Antibody design against mannose-6-phosphate isomerase

The target was mannose-6-phosphate isomerase, possibly a single domain of it. The site was a face of beta strands and adjoining loops, where charged side chains surrounded a hydrophobic patch. The binder was an antibody Fv, with its heavy chain (HC) and light chain (LC) each numbered sequentially. Structures and outcomes were computed rather than measured, so every effect on binding is a prediction.

Target sequence: MKNDNFRTALWTGKFLQLTLMSIEDEIGVEMHPNLDQFIRLEQGEGIIMMGDSRDNLNFRRKVRDAYAIIIPAGIWHNLINTGREPIKLYSIYAPPQHPWGTVHETREDAEENH

Starting design: VH: EVQLVESGGGLVQPGGSLRLSCAASGFTFDDYSMNWVRQAPGKGLEWVSYINYSGGSTYYADSVKGRFTISRDNAKNSLYLQMNSLRAEDTAVYYCARLLWDFDDDKFGNGFAYWGQGTLVTVSS VL: DIVMTQSPLSLPVTPGEPASISCRSSQSVLRGNYFNFFDWYLQKPGQSPQLLIYLGSKRFSGVPDRFSGSGSGTDFTLKISRVEAEDVGVYYCMQYLSGYTFGQGTRLEIK

Predicted complex (target, then binder):
Amino acid sequence: MKNDNFRTALWTGKFLQLTLMSIEDEIGVEMHPNLDQFIRLEQGEGIIMMGDSRDNLNFRRKVRDAYAIIIPAGIWHNLINTGREPIKLYSIYAPPQHPWGTVHETREDAEENH
Amino acid sequence: EVQLVESGGGLVQPGGSLRLSCAASGFTFDDYSMNWVRQAPGKGLEWVSYINYSGGSTYYADSVKGRFTISRDNAKNSLYLQMNSLRAEDTAVYYCARLLWDFDDDKFGNGFAYWGQGTLVTVSS
Amino acid sequence: DIVMTQSPLSLPVTPGEPASISCRSSQSVLRGNYFNFFDWYLQKPGQSPQLLIYLGSKRFSGVPDRFSGSGSGTDFTLKISRVEAEDVGVYYCMQYLSGYTFGQGTRLEIK
Repeated sequence: MKNDNFRTALWTGKFLQLTLMSIEDEIGVEMHPNLDQFIRLEQGEGIIMMGDSRDNLNFRRKVRDAYAIIIPAGIWHNLINTGREPIKLYSIYAPPQHPWGTVHETREDAEENH
Repeated sequence: EVQLVESGGGLVQPGGSLRLSCAASGFTFDDYSMNWVRQAPGKGLEWVSYINYSGGSTYYADSVKGRFTISRDNAKNSLYLQMNSLRAEDTAVYYCARLLWDFDDDKFGNGFAYWGQGTLVTVSS
Repeated sequence: DIVMTQSPLSLPVTPGEPASISCRSSQSVLRGNYFNFFDWYLQKPGQSPQLLIYLGSKRFSGVPDRFSGSGSGTDFTLKISRVEAEDVGVYYCMQYLSGYTFGQGTRLEIK
């Protein structure tokens, strides 16, 4: 995987958006009310957390490379890096979430930019 | 039953070399990252080196970088530490250790759940 | 590097009495506001270290319930509600948020 940015929107279509991510610590708690998200881990290990509110992410599962995660619309979630290496993943949003060509170099950049 | 058995320790002169081995059994070895941890006589614990489950990533303590090489052979369920340019301060019991990581919801982390019995390395003239 | 500082370094106790060991990290070891990447280990005389408490507060399999861990972020405590003779040894804290760093150890002895 040739991506060291927190997020790089690699391709954006009408119905799908493909992003690459590199996660040093965590994605951050978020929820997408109007899209589903697919995630495939290519490197590293972590805990996917999901729940019905930002304060109660009680569904927790260990994930590592080759794992896939489906996050339905409306579900609060976070991915926590639990390993020594960055998590490398690709994600598909359906429909697109981020503007075409988005690059966030760090998680802090993603939090400041939308 | 998880078992880790170190071997290869002994007496060596400064500047010499040794290769430590750790034989693993009782678990799927290539699912787990592995570590070496050492303890100088009468002293505390010091992490030495890490290798991920596939052998694709390695990390070293600053005190051993450039002198020690961690490796693994997943077909033989074996972990290795090649120690070159040995110094008196490398004198220690060397342990191999397996991570806690378990697919149960309540057991995860990069801490050291299982340890071998250790093998003594003495570096002395 | 995150420095782990244990207190006390030596802890003589009478059997049946409680014991308490503190560990302070130079930086928070809390990942994602959820997980303390922090363990407690016991090394009994002549033995390899063994895991006691992981993620700051969870007992590893087979560890008696007289052992408990508490704290978060930078300040952690290991408590033994009633010390037994088999609890003698050196207790180490360890963080793994950034690298691996052990505390200096606390030697628990029966007086």

At the start, HC CDR-H3 lay along target K62, LC CDR-L1 covered the patch of I47, M49 and I80, and HC CDR-H2 reached D65, R84 and E85. Residues without an HC or LC label belong to the target. Each variant was built on and compared with the parent, the best design up to that point.

The first variant, HC Y53->L with LC G99->R, was predicted to weaken binding severely. HC Y53 had rested against R64 and hydrogen-bonded to D65, a bond leucine cannot make. LC G99 had grazed R84, where arginine might meet repulsion. The model could not place the variant reliably, so its new contacts were unknown.

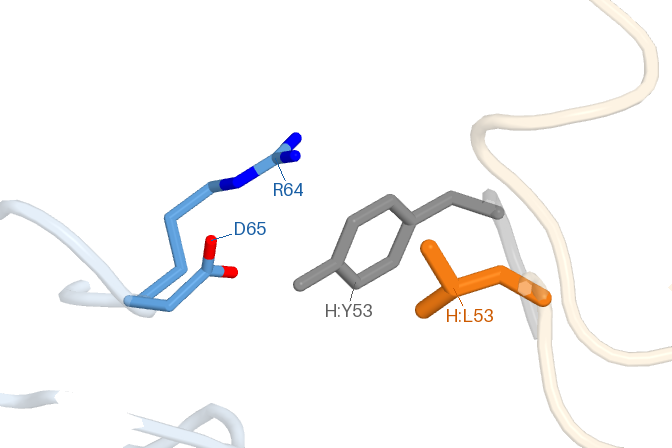
HC Y53->L near target R64 and D65, with the old side chain gray, the new one orange and target residues blue. Here and below, any dashes link polar atoms that lie close in one sampled model; the text goes by what most predictions agree on, which may be fewer bonds.

Combining HC D105->T with LC R31->K, K58->Q and S98->D made the design far less likely to bind, by the model. LC R31 had lain against D25 and I80 and bonded to the N81 backbone. HC D105 had only brushed R61, and the other positions had no lasting contact. With no dependable complex, the cause stayed unclear.

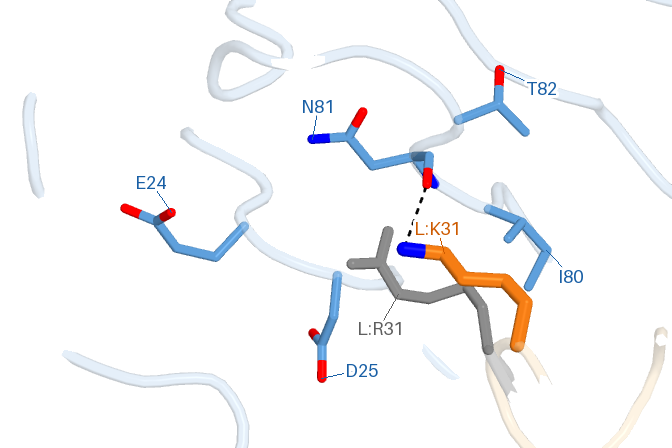
LC R31->K beside target D25, I80 and N81.

HC D31->N and W101->L, together with LC F37->Y and Y100->F, were predicted to be very harmful. The HC D31 backbone had bonded to R64, while the rings of HC W101, LC F37 and LC Y100 had met K62, T82 and R84, respectively. Shrinking the tryptophan may have cost packing surface, but the binding position became too uncertain to tell.

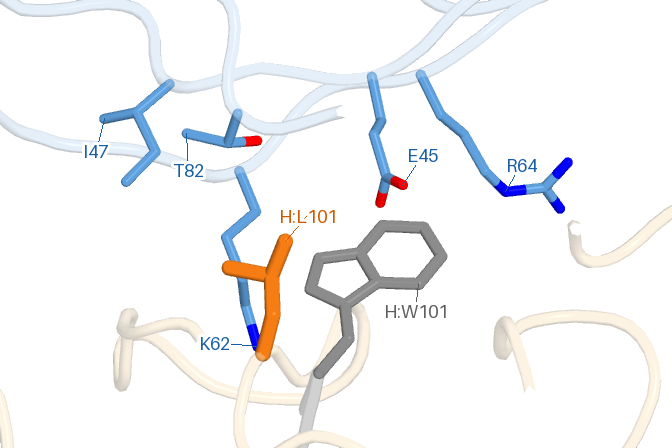
HC W101->L with target E45, K62 and R64.

The CDR-H1 pair HC D30->S and S33->N was predicted to improve binding. Neither old residue had touched the target steadily, and of the new ones only HC N33 came close, skimming E45. Elsewhere, HC W101 gained contact with V63 and HC D105 formed a salt bridge with K62, suggesting an indirect effect through CDR-H3. This variant became the parent.

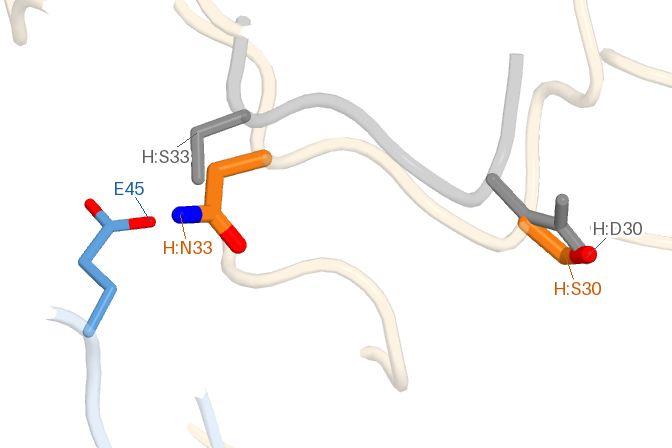
HC S33->N and D30->S, shown with target E45.

A variant carrying HC D31->E, S57->G and Y59->L plus LC R31->K was predicted to leave binding about unchanged. HC E31 kept the bond to R64, as a backbone contact would allow. HC G57 lost serine's hydrogen bond to E85, and HC L59 kept the contact with R84 but not E85. LC K31 retained arginine's contacts and added a salt bridge to D25. Gains and losses may have cancelled, and the parent stayed.

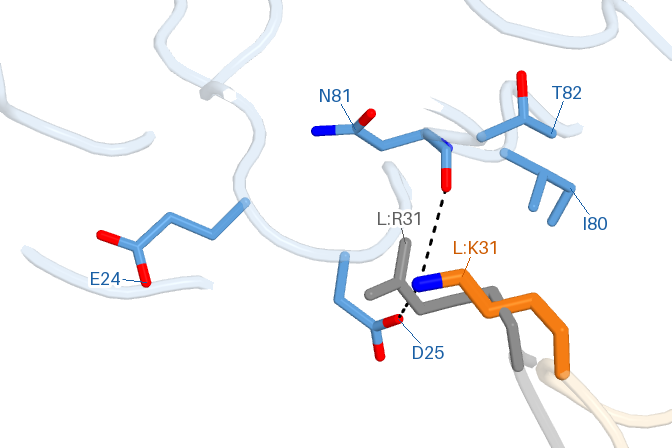
LC R31->K among target E24, D25, I80 and N81.

HC F103->Y with LC R31->H, F37->L and Y100->L was predicted to impair binding greatly. HC F103 had lain against R64 and Y67. The LC edits shortened the side chain reaching D25 and N81 and removed the rings at T82 and R84. Lost reach and flat surface were plausible causes, though no trustworthy arrangement emerged.

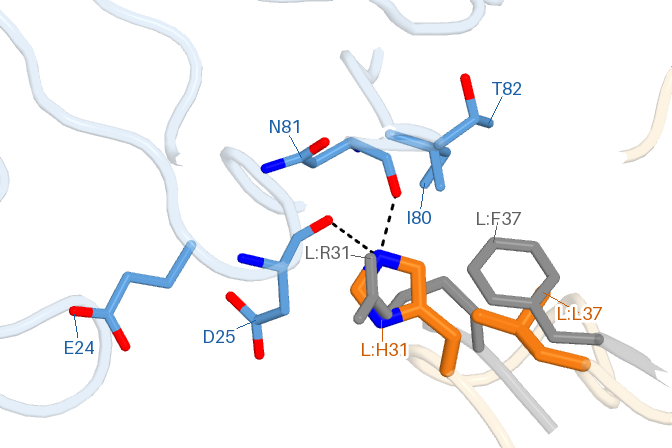
LC R31->H and F37->L near target D25, I80 and T82.

With HC S57->Q and D106->E, the design was less likely to bind, by the model. HC Q57 leaned on E85 without serine's hydrogen bond, and HC E106 lost a faint contact with K62. The HC D105 salt bridge to K62 also disappeared, as did some packing by HC W101 and F103. Since glycine at HC 57 had been tolerated without the bond, added bulk or a disturbed CDR-H3 seemed the likelier explanation.

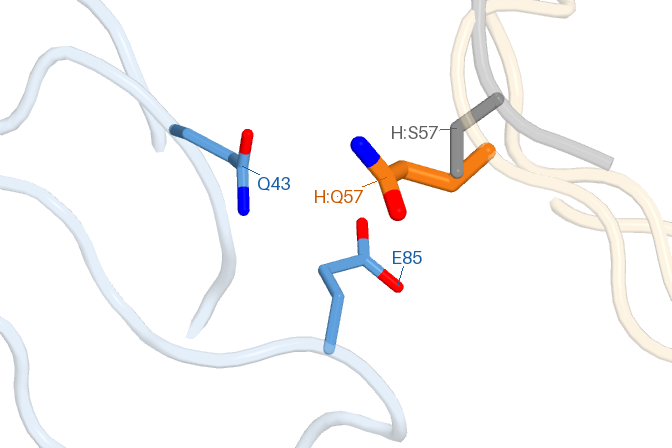
HC S57->Q beside target Q43 and E85.

Pairing HC D102->Y with LC Y34->I was predicted to weaken binding sharply, and the complex could not be modelled with confidence. HC D102 had bonded to K62 through its backbone, so a bulky replacement might have distorted the loop. LC Y34 had covered M49 and I80, which the shorter, branched isoleucine might not span.

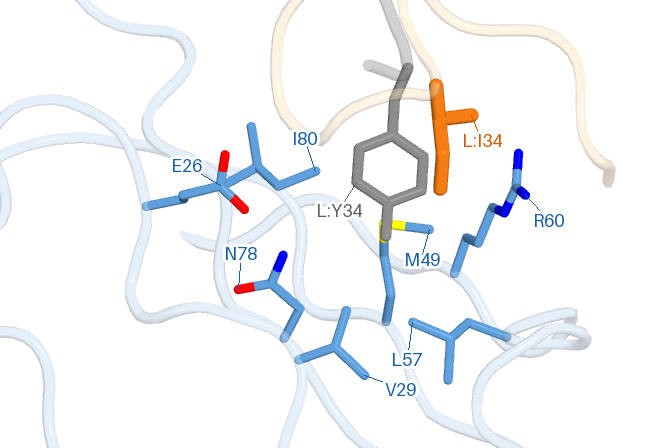
LC Y34->I near target M49, R60 and I80.

The edits HC W101->F and N110->F were predicted to be very harmful. The tryptophan had spread across E45, K62, V63 and R64, while the asparagine had lightly touched E45 and the T82 to R84 loop. A smaller ring at one position and crowding at the other could each have contributed, but the variant's placement was unreliable.

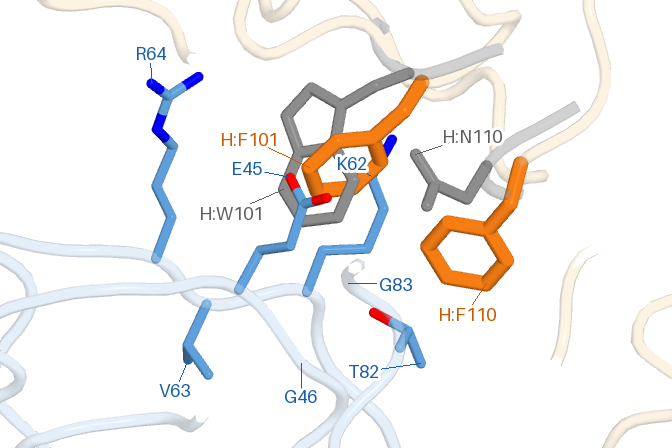
HC W101->F and N110->F laid onto the parent's pose, with target E45, K62, R64 and T82.

HC Y53->R with D105->S was predicted to strengthen binding. Arginine replaced tyrosine's hydrogen bond to D65 with a salt bridge and lay against R64 despite their like charges. HC S105 gave up the salt bridge to K62 but kept the backbone bond. HC W101 moved from V63 toward G46, I47 and T82, and HC D31 lost its bond to R64. Pairing with D65 was a plausible source of the gain, although neither edit was tested alone. Both were carried forward.

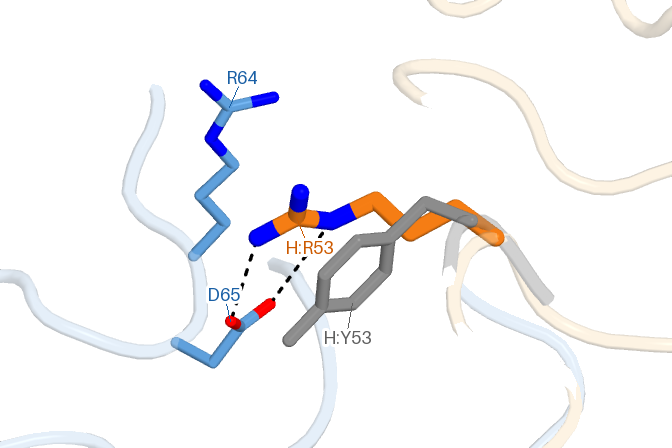
HC Y53->R with target R64 and D65.

By the model, HC F103->L and F108->I with LC G99->E and Y100->L left the design much less likely to bind. HC F103 had touched K62, V63, R64 and Y67, whereas leucine reached only Y67. HC I108 kept I47 and K62 but lost R60. Both LC positions met R84 much as before. The smaller side chains in CDR-H3 probably covered the strands less well.

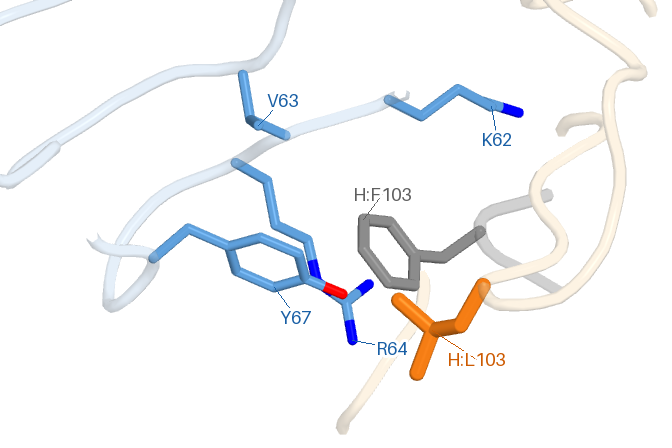
HC F103->L along target K62, V63, R64 and Y67.

LC R31->K with G99->A was predicted to impair binding severely. LC K31 again added a salt bridge to D25, and LC A99 gained a backbone bond to R84, while HC W101 left G46, I47 and T82. These contacts did not readily explain so large a drop. The lysine had already appeared in a neutral variant, so the loss of a flexible glycine was a suspect.

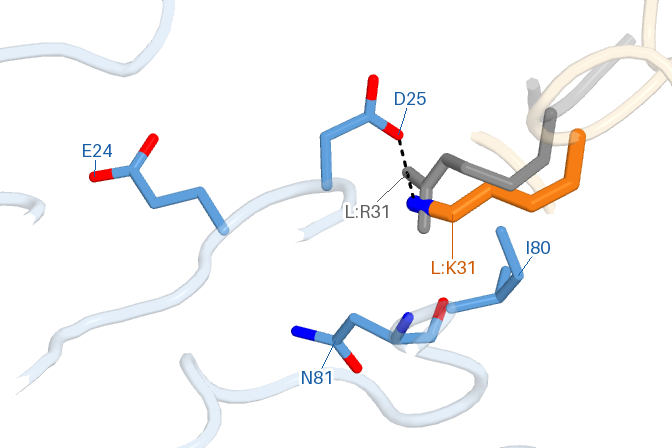
LC R31->K next to target D25, I80 and N81.

HC R53->A with F103->Y was predicted to be harmful. Alanine lost both the salt bridge to D65 and the contact with R64. HC Y103 hydrogen-bonded to R64 but no longer lay against K62, V63 or Y67. The new bond apparently did not make up for those losses.

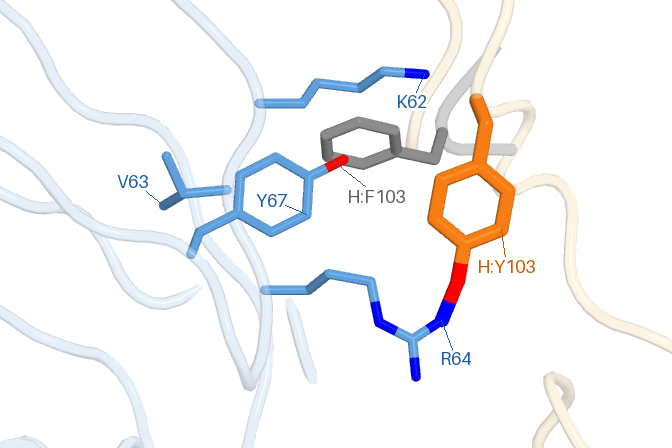
HC F103->Y with target K62, R64 and Y67.

The edits LC F35->Y and F37->Y were predicted to weaken binding greatly. LC 35 moved from I47 to M49, while LC Y37 stayed on T82 and added a hydrogen bond to the N81 backbone. Burying hydroxyl groups beside a hydrophobic patch may have cost more than that bond returned.

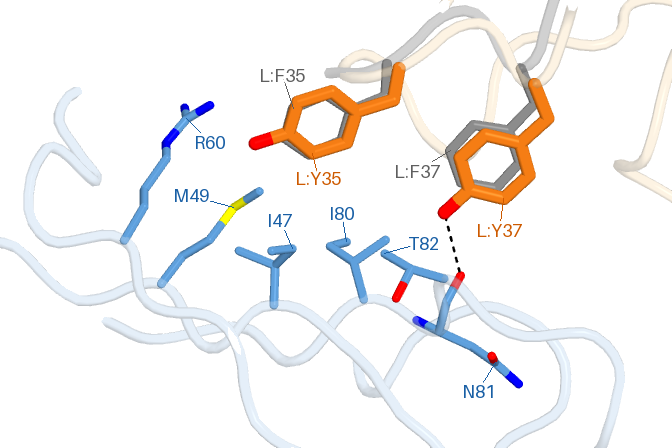
LC F35->Y and F37->Y near target I47, M49, N81 and T82.

HC Y32->H and L99->D, along with LC G32->A and N33->K, were predicted to be helpful. LC A32 settled against E26 and I80, where glycine had only grazed E26. HC H32 and LC K33, like their predecessors, made no lasting contact. HC L99 had made none either, and its replacement put a negative charge near E45, which would normally be unfavorable. HC D31 regained its bond to R64, HC F108 reached T82, and HC W101 shifted from G46, I47 and T82 to R64. The added methyl may have helped, but credit belonged to the set, which became the new parent.

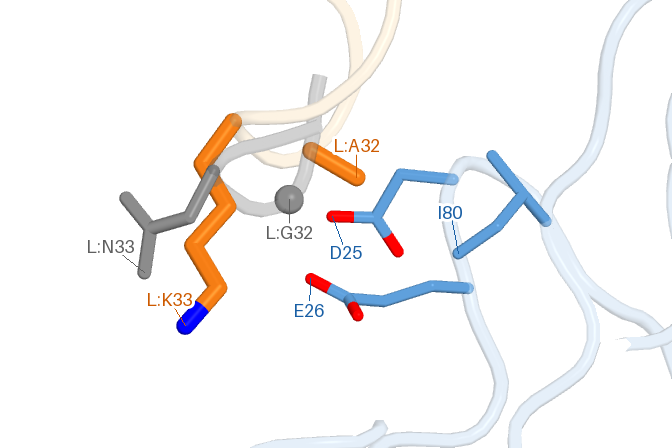
LC G32->A and N33->K beside target D25, E26 and I80.

A variant with HC R53->S, S57->E, F108->D and N110->S was far less likely to bind, by the model, and had no credible docked position. It removed the arginine paired with D65, put an acid where serine had bonded to E85, and replaced the ring on I47, K62 and T82 with a charge. It also shortened the side chain against G83 and R84. Any of these could have hurt.

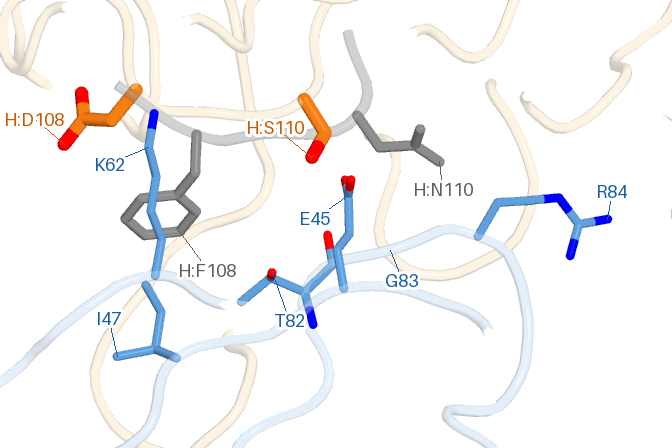
HC F108->D and N110->S laid onto the parent's pose, with target I47, K62, T82 and R84.

HC F108->M with G109->I was predicted to impair binding. Methionine kept I47 and reached R60 but left K62 and T82. HC I109 pressed on T82, where glycine had only brushed E45. New polar contacts formed, from HC D31 to R64 and HC N33 to E45, but LC F35 lost M49 and T82, and HC N110 lost R84. The lost packing seemed to matter more.

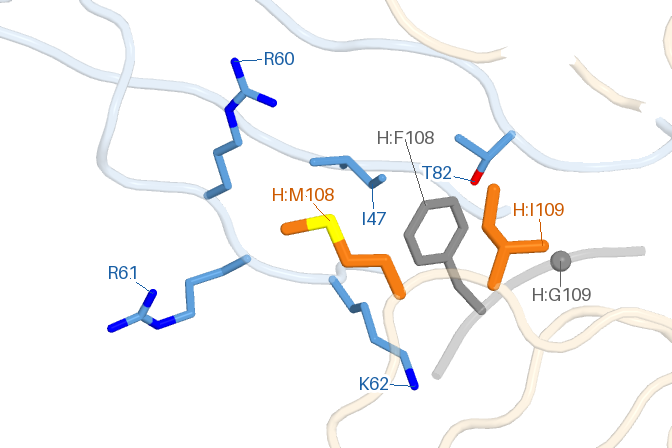
HC F108->M and G109->I among target I47, R60, K62 and T82.

The best design carried HC D30->S, Y32->H, S33->N, Y53->R, L99->D and D105->S, with LC G32->A and N33->K. It was predicted to bind far better than the start, with a confidently modelled interface.

Final design: VH: EVQLVESGGGLVQPGGSLRLSCAASGFTFSDHNMNWVRQAPGKGLEWVSYINRSGGSTYYADSVKGRFTISRDNAKNSLYLQMNSLRAEDTAVYYCARDLWDFDSDKFGNGFAYWGQGTLVTVSS VL: DIVMTQSPLSLPVTPGEPASISCRSSQSVLRAKYFNFFDWYLQKPGQSPQLLIYLGSKRFSGVPDRFSGSGSGTDFTLKISRVEAEDVGVYYCMQYLSGYTFGQGTRLEIK

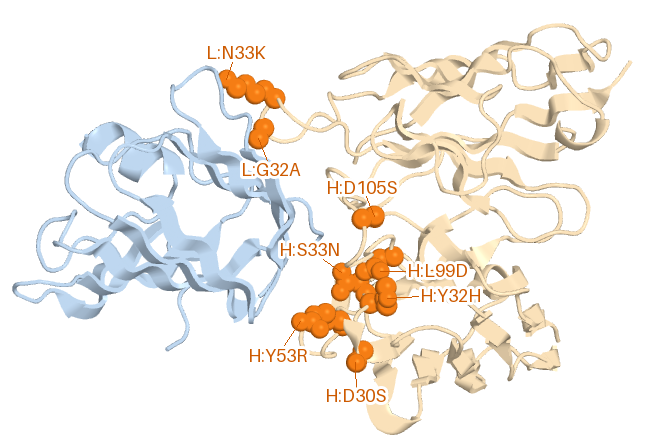
The final complex, with the target pale blue, the binder pale orange and side chains that differ from the start as orange spheres.

The predictions favored an aromatic core: HC W101 against E45, K62 and R64, HC F108 on I47, K62 and T82, and LC Y34, F35 and F37 over I47, M49, I80 and T82. They also favored keeping phenylalanine at HC 103 and the CDR-H3 backbone bonds to K62. Around that core, the preferred design had arginine at HC 53 for D65, HC N52 and a small residue at HC 57 for E85, and tyrosines at HC 50, HC 59 and LC 100 against R84. A long basic side chain at LC 31 and alanine at LC 32 met the edge formed by D25, E26 and I80.

The changes to avoid, by the model, were shrinking the core rings, adding hydroxyls at LC 35 and 37, enlarging HC 57, and replacing the glycines at LC 99 and HC 109. Extra hydrogen bonds or salt bridges often failed to offset lost packing. Because edits always came in groups, each preference for a single position remained an inference.